# Reading a minibinder's interface with glucose 1-dehydrogenase

The starting design is a helical minibinder of 65 residues, modelled against an NAD(P)+-dependent glucose 1-dehydrogenase from Chloroflexota. Its first helix makes most of the contacts, with support from the second and third. All structures and binding effects described here are computed predictions, and none has been measured.

Target sequence: MTRLAGRVALITGAGRGIGRGIALGYAREGANLVLVSRTASELEEVAAEARAAGVEALVAAADVRDEAAVQGAVQAAREQFGRIDVLVNAAGIPMVSPTAELPLESWRRAIDVNLTGTFLFCQAAGRIMIEQGRGAIINIGSIHSFQGIPQRAAYAASKGGVLQFTRSLAVEWAPLGVRVNMIAPGWIRTPLQDDLVAQGKLDRAPIIARTPARRMGEVSDIVGPAIFLASDEAAFIVGEMLVVDGGWGVYGFL

Starting binder sequence: DGDELYEQIEEVMDYLFFGEADDAIIYLKSLPLTDSDIDAIMKQVRKRIDPDKAKKVLDELEKMK

On binder helix 1, Y6 and I9 lie against a largely hydrophobic target surface around L192, while E7 and E11 meet the target loop running from P94 to V96. Farther along, binder D14, F18 and E20 face a cluster of target arginines: R38, R65 and R109. Helix 2 rests near target P103, and helix 3 reaches toward target D195 and K201.

Each design below is compared with the running best, which at first is the starting design. Edits always refer to binder residues.

## The arginine cluster and its neighbours

The first design carries E20->R, in the loop after helix 1, where the glutamate forms salt bridges with target R65 and R109. The edit is predicted to be deleterious. The variant cannot be placed on the target with confidence, but charge reversal is a likely cause, since a positive side chain would face positive partners.

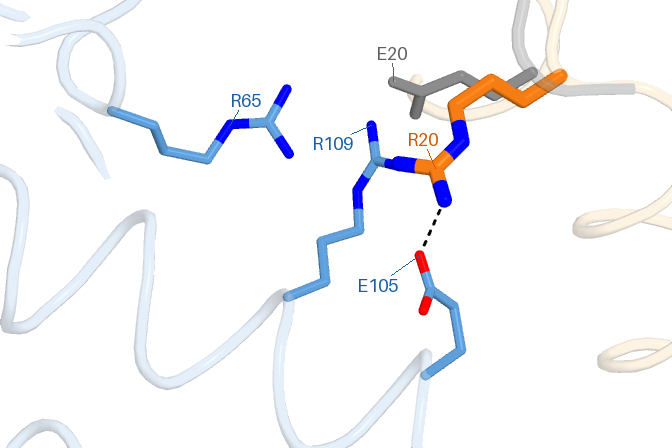
E20->R near target R65, E105 and R109, with the old side chain in gray, the new one in orange and target residues in blue. These views use one predicted model apiece and draw its polar contacts as dashes; the text counts only contacts that most of the models share.

Next comes E11->P + R48->V. Binder E11 lies against target P94 and M95, and R48, on helix 3, sits near the like charge of target R16. Together the edits are predicted to be strongly deleterious, and no reliable pose emerges. Proline lacks the backbone hydrogen that helps hold a helix together, which makes it a natural suspect, though its effect cannot be separated from the valine's.

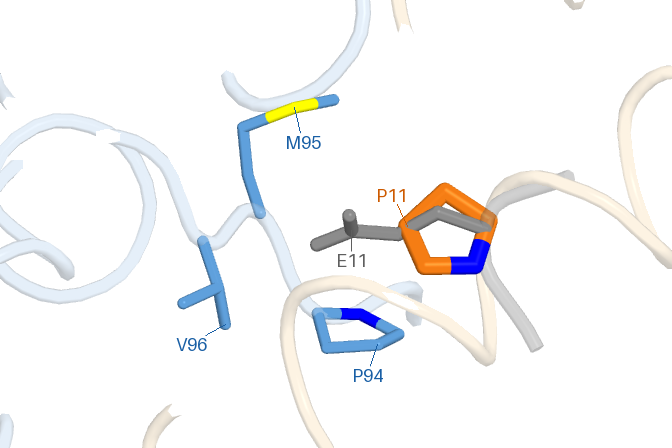
E11->P, with the variant laid onto the earlier design's pose beside target P94, M95 and V96.

Y15->D replaces a helix 1 tyrosine that hydrogen-bonds to target S106 and leans on target R109. The prediction is deleterious, and the binding geometry becomes uncertain. An acid might seem well suited to a nearby arginine, but aspartate probably lacks the reach and the broad packing surface of the ring.

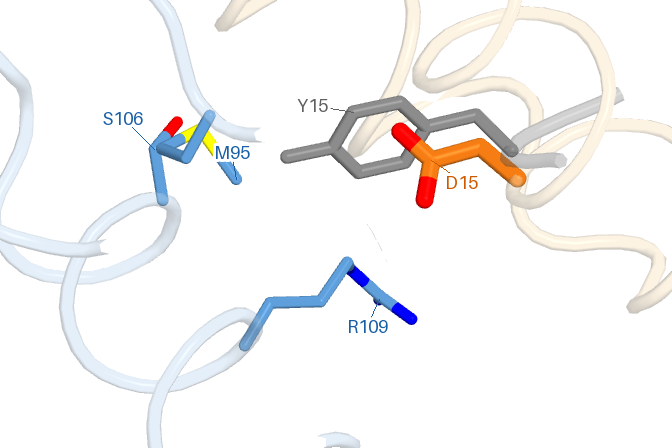
Y15->D beside target M95, S106 and R109.

At the end of helix 1, F18->R changes a residue that rests against target R38. This edit is predicted to be neutral and is not kept. The arginine touches target R38 and R65 and forms a salt bridge with target D63, but it also brings positive charge into the cluster. Binder D14 loses its salt bridge to R38, so gains and costs may cancel.

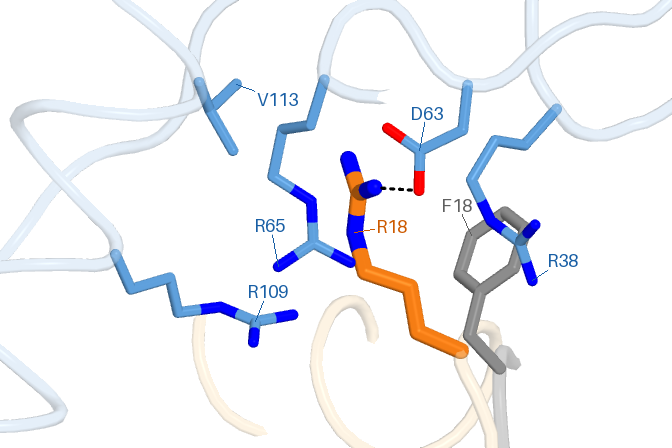
F18->R among target R38, D63, R65, R109 and V113.

Y15->R returns to the tyrosine that contacts target S106 and R109. Arginine is predicted to be deleterious here, with no trustworthy pose to inspect. Since both charges do worse than tyrosine, the simplest inference is that the aromatic side chain itself matters.

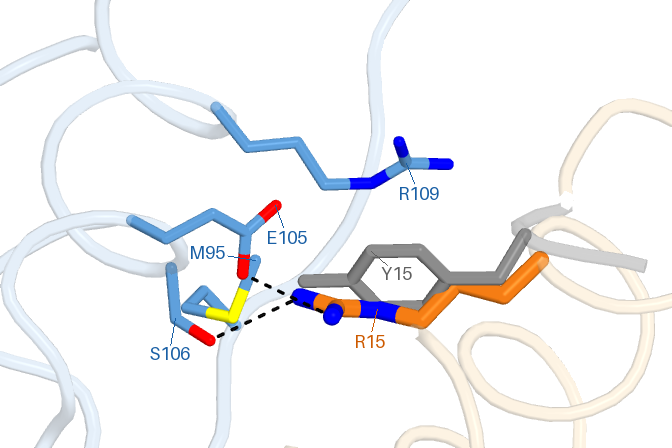
Y15->R beside target M95, E105, S106 and R109.

## The ends of helix 1

D3->W sits at the start of helix 1, where the aspartate's contact is a backbone hydrogen bond to target R152. The edit is predicted to be strongly beneficial, and this design becomes the running best. The tryptophan nestles against target W187, Q193, L202, R204 and I207, while binder Y6 gains a hydrogen bond to target T190 and contact with L196. The large indole ring probably buries a mostly hydrophobic patch that a small, charged aspartate cannot cover.

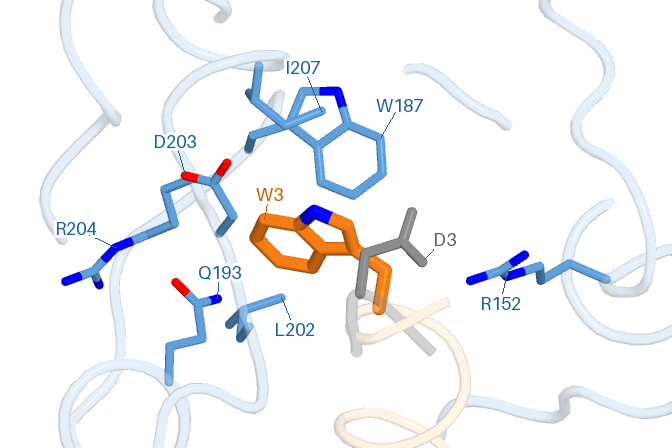
D3->W with target R152, W187, Q193, L202, D203, R204 and I207.

With W3 carried forward, F17->R alters a residue at the far end of the helix that touches target T39. The predicted effect is neutral, so F17 stays. The arginine lies along target R16 despite their shared charge. Elsewhere, binder R48 gains a salt bridge to target D195 and binder Y15 loses its hydrogen bond to target S106, plausibly an even trade.

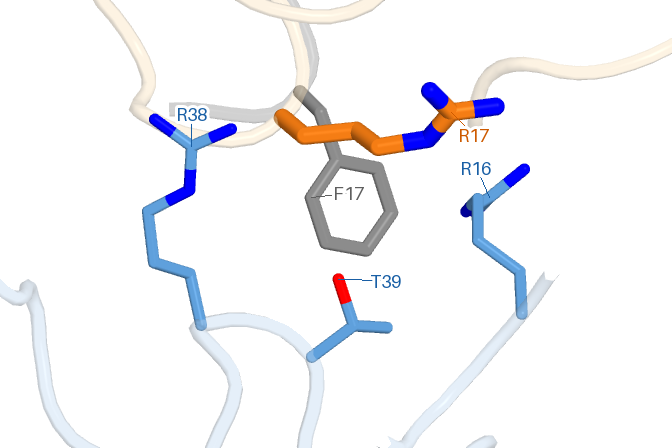
F17->R near target R16, R38 and T39.

## Along helix 3

K43->Q removes the charge from a lysine that only grazes target Q199. It is predicted to be neutral, leaving the running best unchanged. Glutamine makes the same faint contact, which suggests that little depends on this side chain.

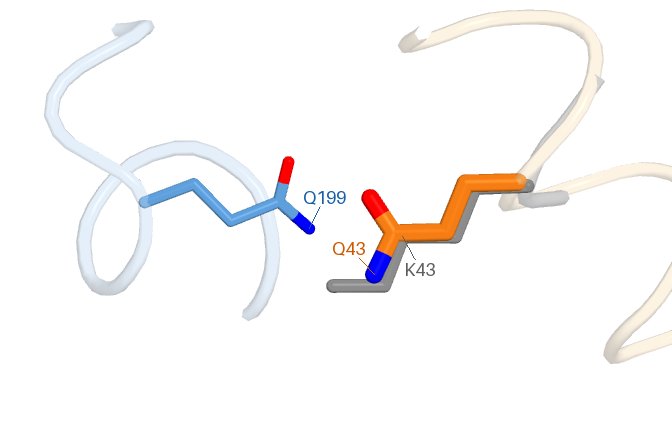
K43->Q next to target Q199.

R48->Y replaces the binder arginine that sits close to target R16. The prediction is again neutral, and the edit is set aside. Tyrosine removes the like-charge pairing and hydrogen-bonds to target D195. Both changes look helpful, so the contacts do not explain the lack of a gain.

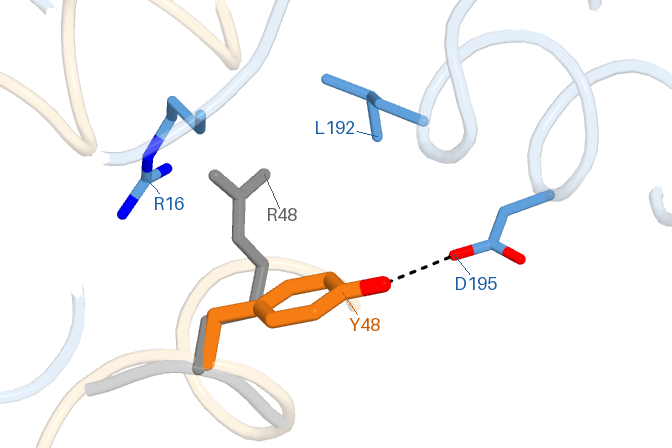
R48->Y with target R16, L192 and D195.

## Across the main binding face

E20->F puts an aromatic ring in place of the glutamate paired with target R65 and R109. This is predicted to be deleterious. Phenylalanine still rests against R109, but the salt bridges are gone, and packing apparently cannot make up for the missing negative charge.

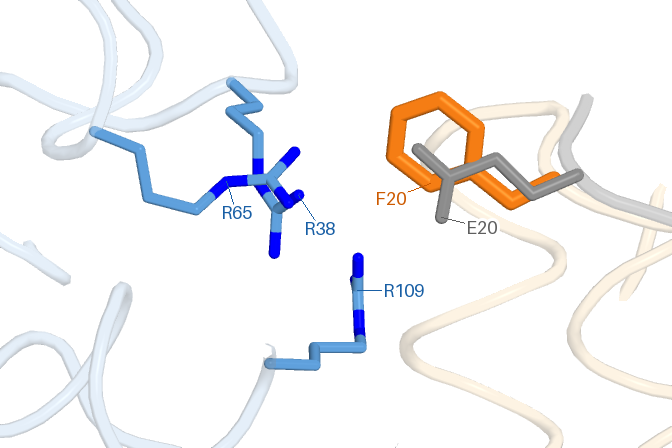
E20->F facing target R38, R65 and R109.

In the middle of helix 1, I9->E changes an isoleucine that contacts target L192 and L196. A strongly deleterious effect is predicted. Glutamate keeps the contact with L196 but loses L192. The likely cost is that of drawing a charge out of water and setting it against leucines, which offer it no polar partner.

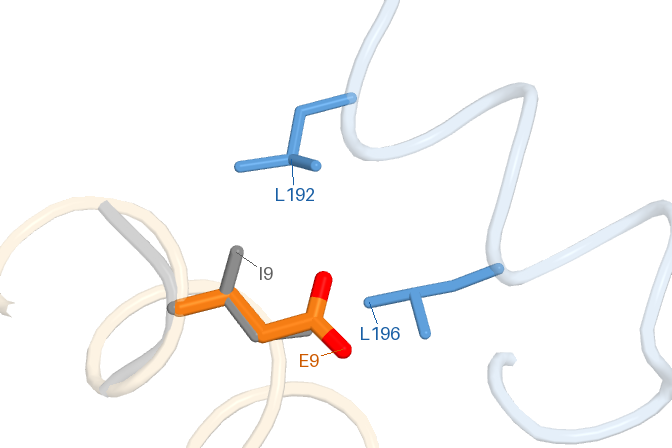
I9->E against target L192 and L196.

The next design combines D14->L + E20->I. Binder D14 forms salt bridges with target R38 and R109 and touches I93, while E20 pairs with target R65 and R109. The combination is predicted to be strongly deleterious, and the binder has no dependable placement. Stripping these acids from opposite the arginine cluster is a plausible cause, though the share due to each edit is unknown.

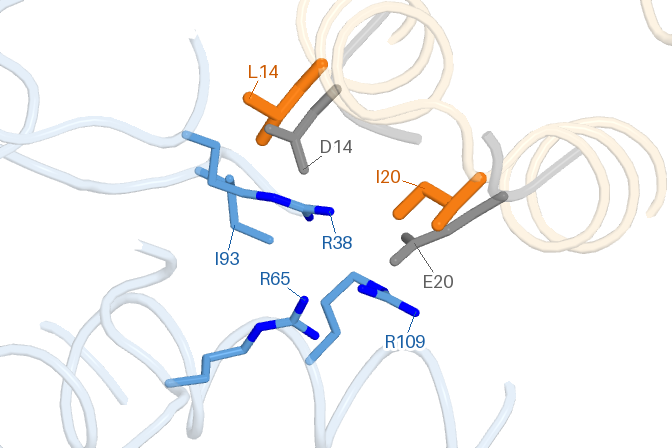
D14->L + E20->I with target R38, R65, I93 and R109.

F17->Y adds a hydroxyl to the ring that touches target T39. It comes out neutral in the prediction and is not carried forward. The tyrosine lies against target R16, as arginine does at this position, so the site seems to accept quite different side chains.

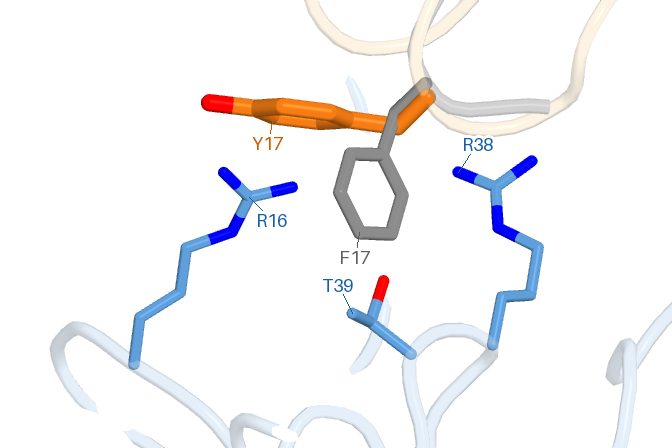
F17->Y near target R16, R38 and T39.

E10->M + S30->I spans helices 1 and 2. In the running best, binder E10 contacts target P94 and L192, and binder S30 contacts target P103. The pair is predicted to be deleterious. Methionine keeps P94 but loses L192, and isoleucine stays on P103. Nearby, binder I26 and Y27 lose their packing with target P103 and M95, respectively. The new side chains may disturb how helix 2 sits, but neither edit can be blamed individually.

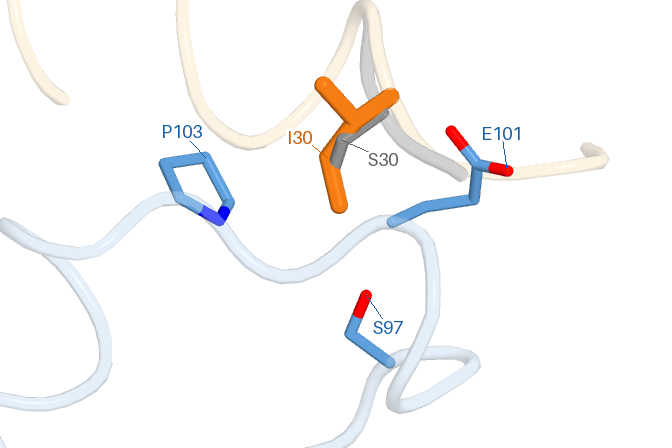
S30->I beside target S97, E101 and P103.

## Facing the target's R38 and P94 loops

F17->R + F18->G replaces the adjacent phenylalanines that touch target T39 and R38, respectively. This pair is predicted to be beneficial, and both edits join W3 in the running best. Binder R17 lies against target R16, while G18 only brushes R38. That target arginine gains a backbone hydrogen bond with binder D14 and a salt bridge with binder E20, although binder Y15 loses its bond to target S106.

Removing the ring at position 18 may give R38 better access to the binder's acids. F17->R alone is predicted to be neutral, which points to a role for the glycine, but whether glycine would help without R17 is untested.

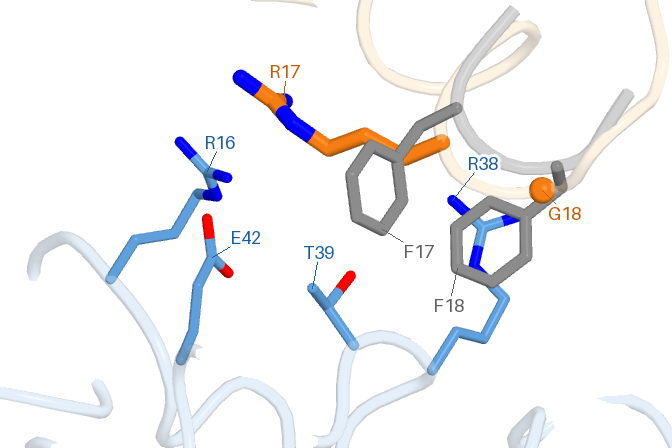
F17->R + F18->G with target R16, R38, T39 and E42.

E11->A shortens a helix 1 glutamate that now touches target P94 and M95 and forms a salt bridge with target R109. The edit is predicted to be beneficial and enters the running best. Alanine itself scarcely reaches P94, and the new contacts appear elsewhere: binder W3 hydrogen-bonds to the backbone of target D203, Y6 hydrogen-bonds to target Q193, and Y15 meets target M95. A small, helix-favoring residue may let the whole helix settle more snugly. That reading also fits the poor prediction for the design with a helix-breaking proline here.

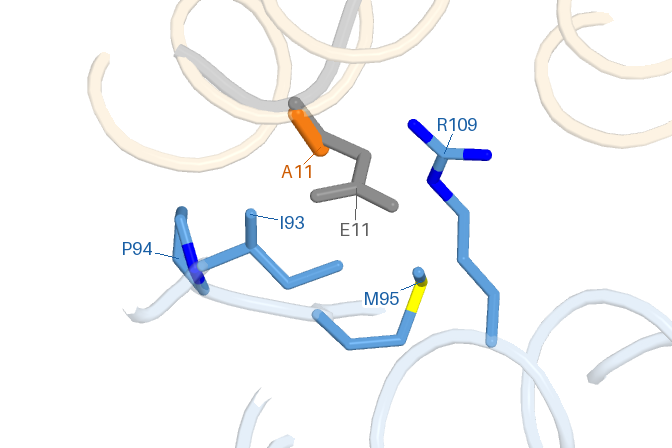
E11->A beside target I93, P94, M95 and R109.

## The binder's loop and helix 3

E20->D shortens the loop glutamate, which at this point pairs with target R38, R65 and R109. The change is predicted to be neutral, and E20 is retained. Aspartate gives up R38 but keeps the salt bridges to R65 and R109. Set beside the arginine and phenylalanine variants, this suggests that negative charge matters more here than length.

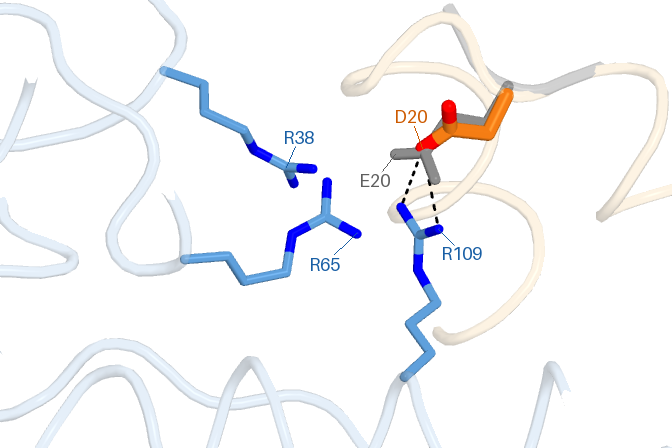
E20->D facing target R38, R65 and R109.

K43->F swaps the helix 3 lysine, now resting against target Q199, for an aromatic ring. The predicted effect is neutral, and the lysine stays. Phenylalanine simply takes over the contact with Q199, consistent with a peripheral position that has little chemical preference.

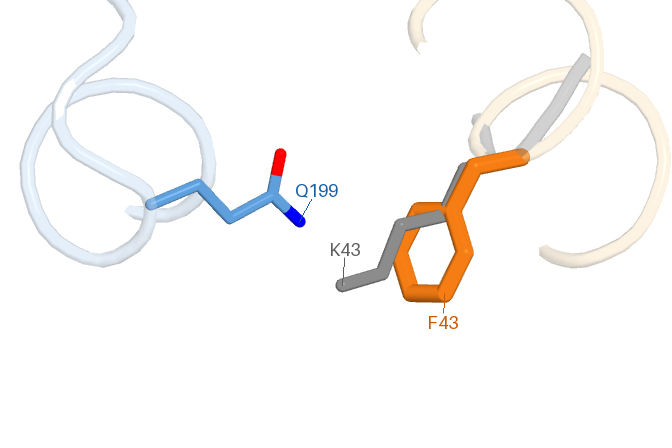
K43->F next to target Q199.

## The interface as a whole

The best design of the series carries D3->W + E11->A + F17->R + F18->G. Relative to the start, this set of edits is predicted to be strongly beneficial, and the interface is modelled with confidence.

Final binder sequence: DGWELYEQIEAVMDYLRGGEADDAIIYLKSLPLTDSDIDAIMKQVRKRIDPDKAKKVLDELEKMK

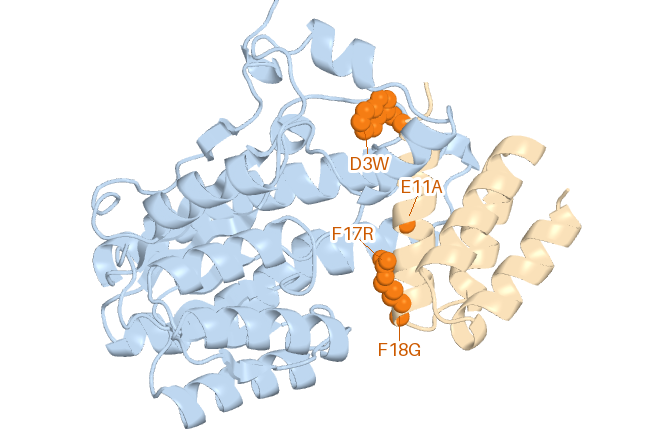
The whole final complex, with the target in pale blue, the binder in pale orange and the side chains that differ from the start as orange spheres.

The predictions favor a binder that is hydrophobic toward the start of helix 1 and acidic toward its end. At binder position 3, they favor tryptophan to cover the patch around target W187, L202 and I207. Position 9 appears to need a nonpolar side chain against target L192 and L196, and position 15 does better with tyrosine than with either charge tried. Opposite the target's arginine cluster, position 20 calls for glutamate or aspartate. Binder D14 looks worth keeping too, although it is only ever changed alongside E20.

Small side chains also have a place: the predictions favor alanine at binder position 11, and glycine at 18 in the company of R17. Positions 17, 43 and 48 tolerate the single edits tried. The changes to avoid are a charge against the target's leucines, the loss of the acids facing its arginines and charged replacements for Y15. On the weaker evidence of paired edits, the predictions also argue against proline within helix 1 and against making positions 10 and 30 hydrophobic together.